Client: I have a nanobody design against a bacterial rubrerythrin. How does it sit on the target?

The target sequence is: MVIKYLNADELFKVAMNIEKQGIDFYQNAIDKSTDKKITEFLKFLVKEEERHYETFKKMDAEMQDIRFRPEGFDEEISQYLRSLVNSGVFENILPRSEWQNITIRDAVNIGIQVEKTSILFYSGILDITEEQSARPALEKIIQEEKHHLVTLSNFWKELK

The starting nanobody is: EVQLQASGGGLVQAGGSLRLSCAASRSIDDLFYMGWYRQAPGKQRELVASIFSSGNTNYPDSVKGRFAISRDNAENTVYLQMNSLKPEDTAVYYCNTEDPDLEEFWGQGTQVTVSS

Predicted complex (target, then binder):
């Protein structure tokens, strides 16, 4: 997917799509996992990402109300965010059709990449977000994604 | 394309119960998200219950323990069971879904009025 323009109307829709792709991936990994500890963590991740999805859905609804859109928000979308989306980092790591052919170790590694992508994108949103109501929720989501990354990295080290 | 029809609202005494229904025009098996929202006069629309395709549910603190969302895939219907109703729950209630491409669909509202 190549996005020539990333504007305020699509910013949080991209975030919602990132969360949805992660949820779908983690749910597939749950269905294949035989390790109880990993399975319970993946279930925790799904719940956390679903909560993030709802938070971004609320932020998207607020941006769609033009009366509350900050002046110049579209002009503050950084080239970094556009470059990140257009590089294909979200879409080309592993096609959905190949999910049933990966090991649990591969799934953990893909999860690490999903969390890295989320942190990069959401930190970029935070850098250009001046709305006081949105900043604390976004900061919390970023911290939660960082904790997910640490835990997945620890599982990666324990798997062969 | 999803059409949603919300029903089951009405007038109820405080402490009472109501069950709202949201019937979908297609199978709900592949819908990612179904939510119930409410809007009181002069207030912003707020989420009161959600259910994901995973089966996980979410509630704000104001209704947690009193409201329960569930789905019946055979009937293509999502329910909101509202117990221990308070006058503060008076609002128009809306159901919402998102398809796999994250396009939003909203039902018509159903009025819930809780008298003291």

Consultant: The structures and binding effects I describe are inferred by computation, and none is an experimental observation. Numbering is sequential along each chain, with no antibody scheme.

The nanobody lies against a helical surface. In CDR1, F32 packs on target K20, I23 and Y53, and Y33 on target Y53, E54 and K57. In CDR2, F52 rests on target E50, Y53 and E54, while the binder's S50, S54, N56 and N58 hydrogen-bond to one or the other of those glutamates. In CDR3, N96, E98 and E104 converge on target K57, and L102 lies against target M16, N17, K20 and Y53.

Client: Each step changes the incumbent, the best nanobody so far. Take E104→D, where the glutamate forms a salt bridge with target K57.

Consultant: The modelled interface improves, and this becomes the incumbent. D104 keeps the bridge, although L102 loses its contact with target K20. A shorter side chain may hold the same charge with less flexibility to give up.

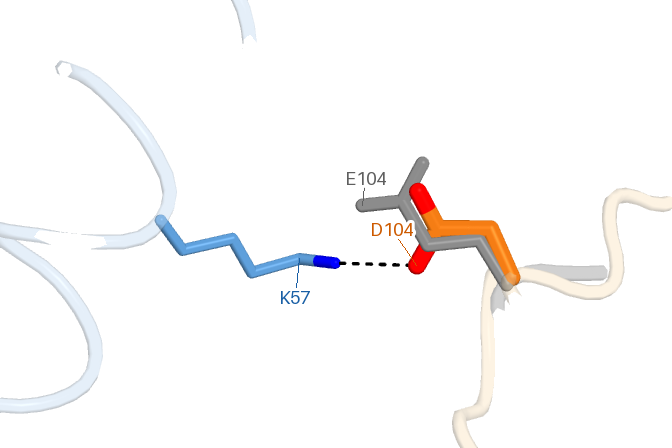
E104→D beside target K57, with the old side chain gray, the new one orange and target residues blue. Throughout, dashed lines are the polar contacts of just the one model drawn; the discussion ignores those that don't recur across predictions.

Client: What about Y33→K/N56→D? Y33 packs on target Y53, E54 and K57, and N56 touches target K47 and hydrogen-bonds to target E50.

Consultant: The pair is predicted to be neutral, so the incumbent stays. Salt bridges form from K33 to target E54, D56 to target K47 and D99 to target K20. But K33 sits near the target's positive K57 and D56 near its negative E50, and the binder's S50 and N58 lose their hydrogen bonds to E54. Gains and costs plausibly cancel.

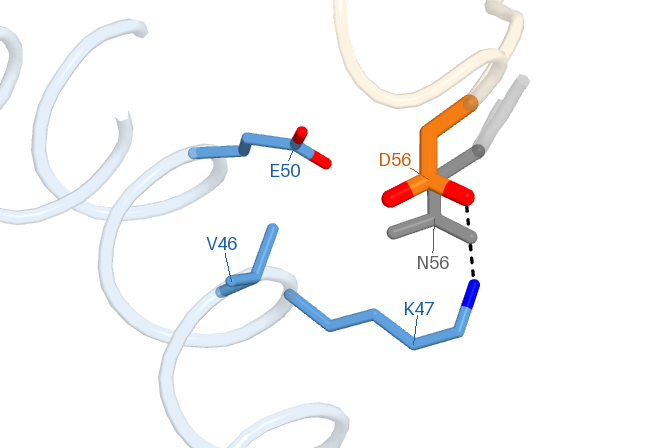
N56→D with target V46, K47 and E50.

Client: And N58→D/P100→Y? N58 hydrogen-bonds to target E54, while P100 in CDR3 only grazes target N17 and K20.

Consultant: Predicted binding is about the same, and the pair is not kept. Y100 packs on target K20 and D24, with a backbone hydrogen bond to K20. D58 trades the hydrogen bond for a negative charge near E54. The effects may offset, or both may be small.

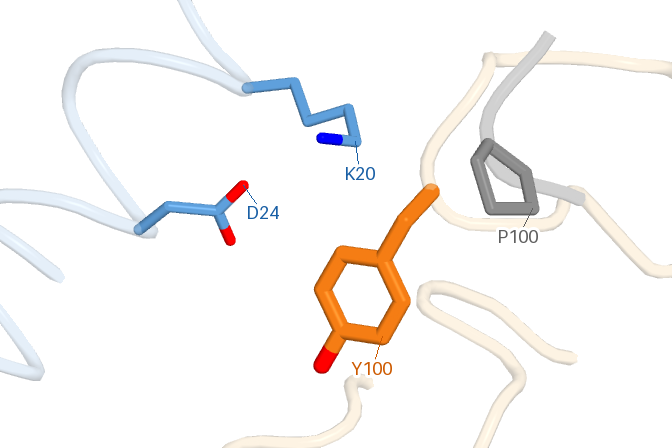
P100→Y with target K20 and D24.

Client: Suppose we make N58→D/E98→D. N58 has that bond to target E54, and E98 hydrogen-bonds to target Y53 while packing on and salt-bridging to target K57.

Consultant: This is predicted to bind better, and both changes enter the incumbent. D98 keeps the hydrogen bond and salt bridge without the packing on K57, and D58 again sits near the like-charged E54. A more compact acid at 98 may fit better, but this step cannot divide the credit.

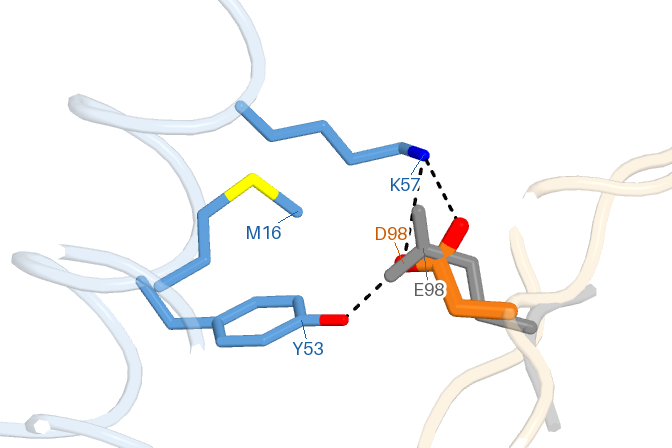
E98→D with target M16, Y53 and K57.

Client: How does Y33→A/S54→G fare? Y33 lies on target Y53, E54 and K57, and the binder's S54 hydrogen-bonds to target E50.

Consultant: The modelled interface deteriorates sharply, and the incumbent stands. Neither new residue holds a steady target contact. The binder's N96 also loses its hydrogen bond to target K57, which now bonds to binder Y37. Removing packing and a polar anchor together probably unsettles the site, though neither change can be blamed alone.

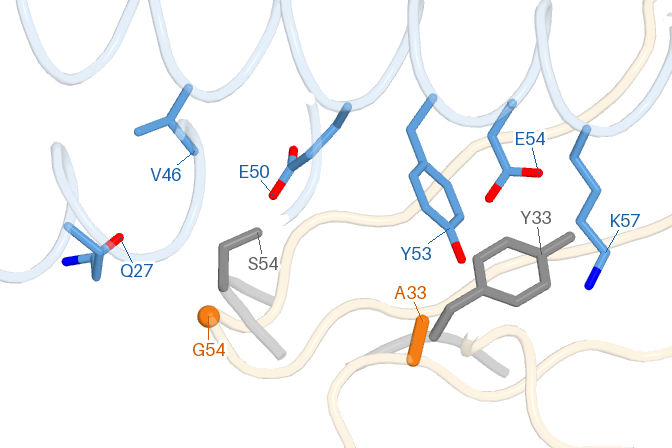
Y33→A/S54→G with target residues including E50, Y53, E54 and K57.

Client: Consider F52→R. The phenylalanine packs on target E50, Y53 and E54.

Consultant: That is a large predicted loss, so F52 stays. The variant has no reliable modelled placement, leaving its contacts unknown. Arginine might seem suited to the glutamates, but the site probably needs a flat, nonpolar ring against their carbon chains and Y53.

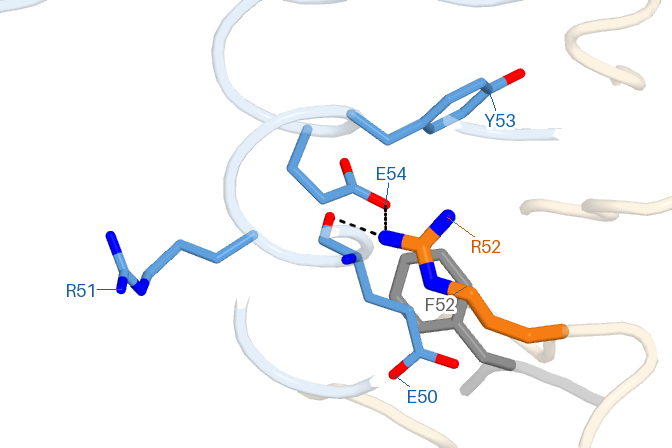
F52→R with target E50, R51, Y53 and E54.

Client: What happens with L102→A? The leucine now touches target M16, N17 and Y53.

Consultant: The change is predicted to be strongly deleterious and is dropped. A102 makes no lasting contact, and D98 loses its hydrogen bond to target Y53. A methyl group is probably too small to cover this patch and steady the neighbouring loop.

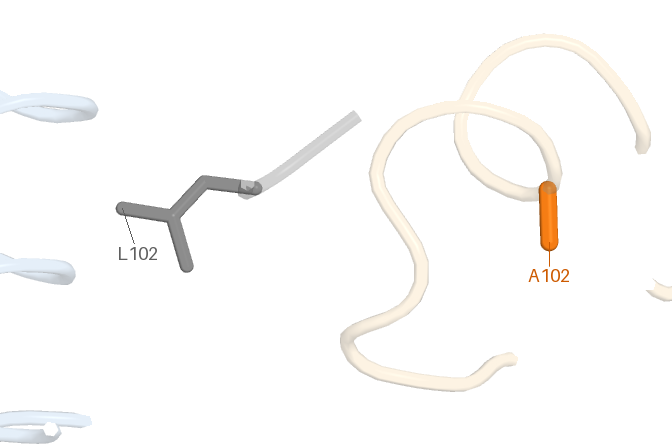
L102→A, with the old binder laid onto the new pose and no target residue close enough to be drawn.

Client: Then there is N96→Y, where the asparagine hydrogen-bonds to target K57.

Consultant: The predicted effect is negative, and N96 is retained. Y96 still hydrogen-bonds to K57 and adds packing on it, while the binder's Y33 gains a hydrogen bond to target E54. These contacts don't explain the loss, though a bulky ring may crowd the other groups around the lysine.

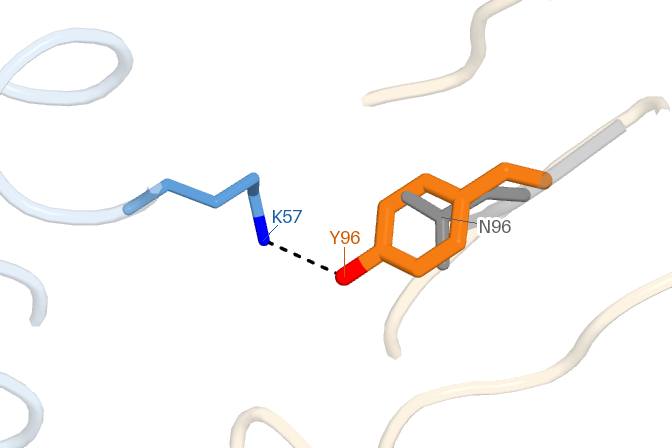
N96→Y with target K57.

Client: What of D99→T? This CDR3 aspartate has no steady contact with the target.

Consultant: It gives a predicted gain and joins the incumbent. T99 has no steady contact either. L102 regains target K20, and Y33 comes off target Y53. Any benefit is presumably indirect, perhaps through loop shape or reduced charge in an acidic loop.

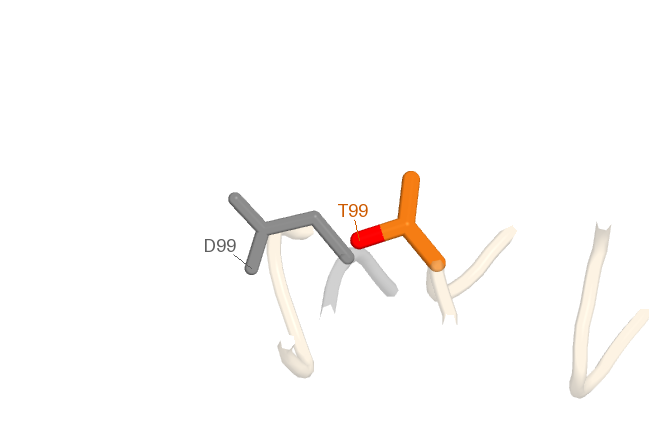
D99→T, with no target residue close enough to be drawn.

Client: Take D58→F/D104→N. D58 is near the like-charged target E54, and D104 salt-bridges to target K57.

Consultant: The variant is predicted to bind far worse and is set aside. Its position on the target is too uncertain to read contacts from. Asparagine cannot form the salt bridge, and phenylalanine adds bulk beside a charged surface, so either or both could be responsible.

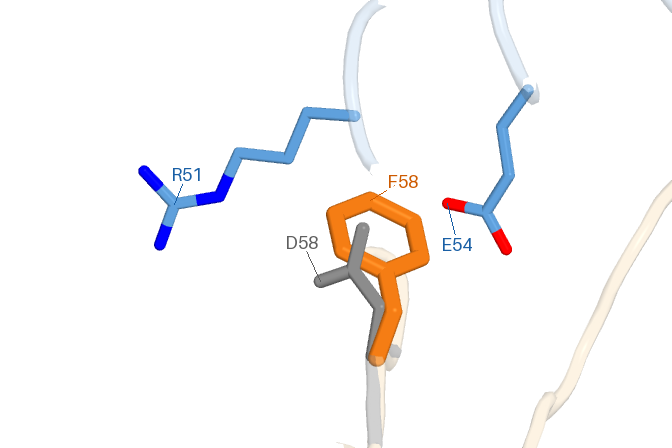
D58→F with target R51 and E54, the variant laid onto the earlier design's pose.

Client: And D98→E, restoring the original residue? D98 hydrogen-bonds to target Y53 and salt-bridges to target K57.

Consultant: The predicted effect is strongly negative, so D98 remains. E98 makes both interactions and also packs on K57, so the contacts alone would not suggest a loss. Its extra methylene may make the geometry awkward. This isolates position 98 and suggests that its shortening contributed to the earlier paired gain.

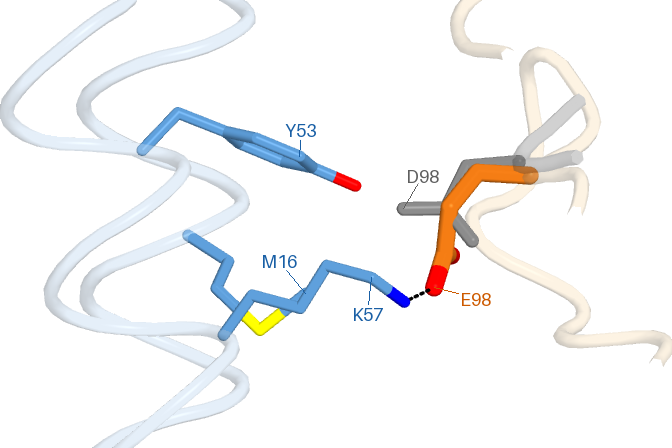
D98→E with target M16, Y53 and K57.

Client: How about D98→Y, replacing that same partner of target Y53 and K57?

Consultant: Here the modelled interface deteriorates greatly, and the incumbent is unchanged. No dependable pose emerges. Tyrosine removes the charge and adds bulk. Taken with the glutamate result, this suggests the position needs an acid, and a short one.

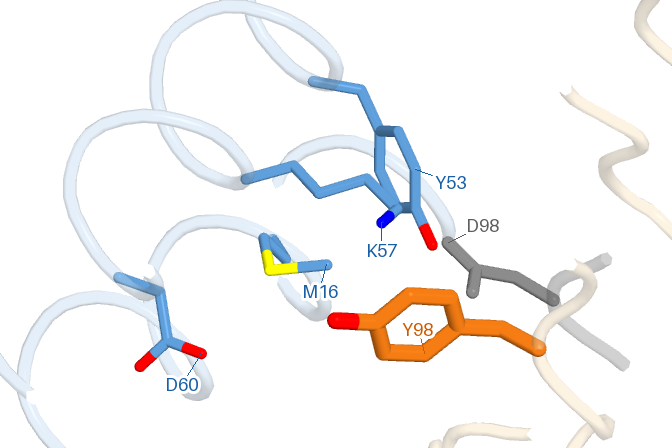
D98→Y with target M16, Y53, K57 and D60.

Client: What does Y33→L do? The tyrosine currently packs on target E54 and K57.

Consultant: It is predicted to be neutral, and Y33 stays. L33 packs on target Y53 instead, while F52 loses that contact and L102 loses target M16. Since leucine is tolerated, as was lysine in a pair, a reasonably large side chain may suffice without an aromatic ring.

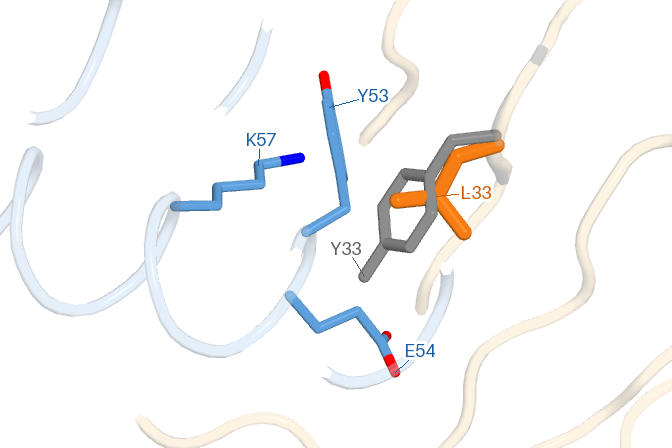
Y33→L with target Y53, E54 and K57.

Client: Consider N56→D by itself. N56 packs on and hydrogen-bonds to target E50.

Consultant: That is a predicted loss, and it is not carried forward. D56 packs on target K47 and E50, but a like charge replaces the hydrogen bond, which is the likely cost. In the earlier neutral pair it had a salt bridge to K47, absent here, and different binder residues around it.

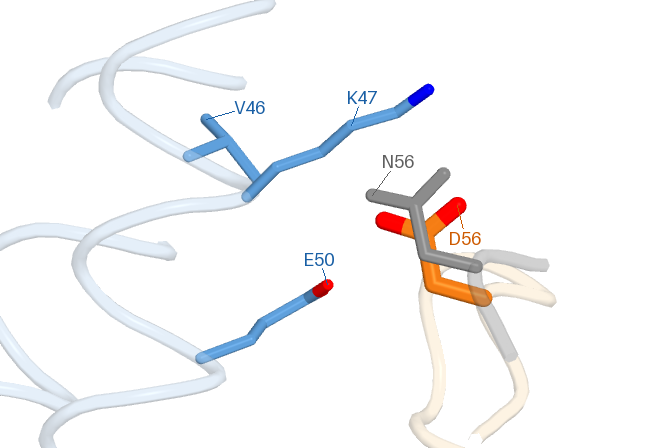
N56→D with target V46, K47 and E50.

Client: And T57→Y? This is the binder's threonine in CDR2, which has no steady target contact.

Consultant: The modelled interface is essentially unchanged, so the incumbent holds. The tyrosine finds no steady partner either, probably because this position lies outside the working interface.

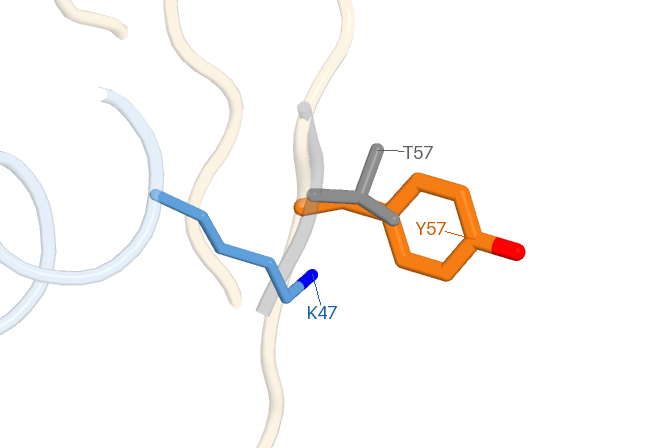
The binder's T57→Y with target K47.

Client: Which design comes out best overall?

Consultant: The one carrying N58→D/E98→D/D99→T/E104→D. It is predicted to bind far better than the start, and its modelled interface is a confident one.

Its sequence is: EVQLQASGGGLVQAGGSLRLSCAASRSIDDLFYMGWYRQAPGKQRELVASIFSSGNTDYPDSVKGRFAISRDNAENTVYLQMNSLKPEDTAVYYCNTDTPDLEDFWGQGTQVTVSS

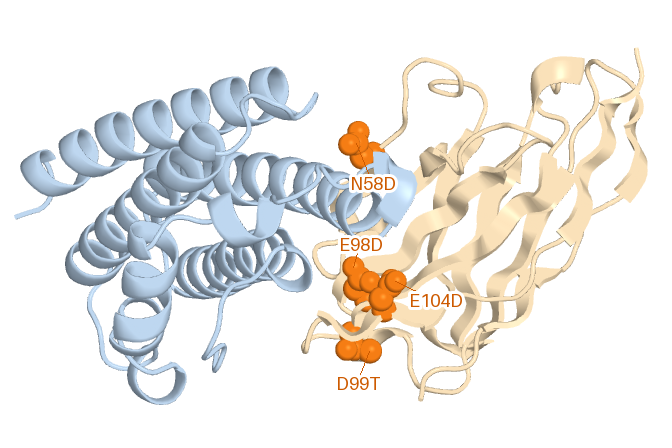
The whole final complex, with the target pale blue, the binder pale orange and side chains that differ from the start as orange spheres.

Client: So what does this target want from a binder?

Consultant: The predictions favor nonpolar packing around target Y53, from phenylalanine at binder position 52 and leucine at 102. F32 also packs there but is untested, and position 33 accepts tyrosine or leucine. At target K57 they favor compact polar partners: aspartates at 98 and 104 and asparagine at 96. Target E50 and E54 take hydrogen bonds from the binder's neutral S50, S54 and N56. Threonine is preferred to aspartate at 99, while D58 has no demonstrated benefit of its own.

They disfavor arginine at 52, alanine at 102, longer or bulkier residues at 96 and 98, and aspartate alone at 56. Also avoid trimming 33 and 54 together, or pairing phenylalanine at 58 with an uncharged 104. Extra contacts are no guarantee of a predicted gain here, and side-chain length appears to matter alongside charge.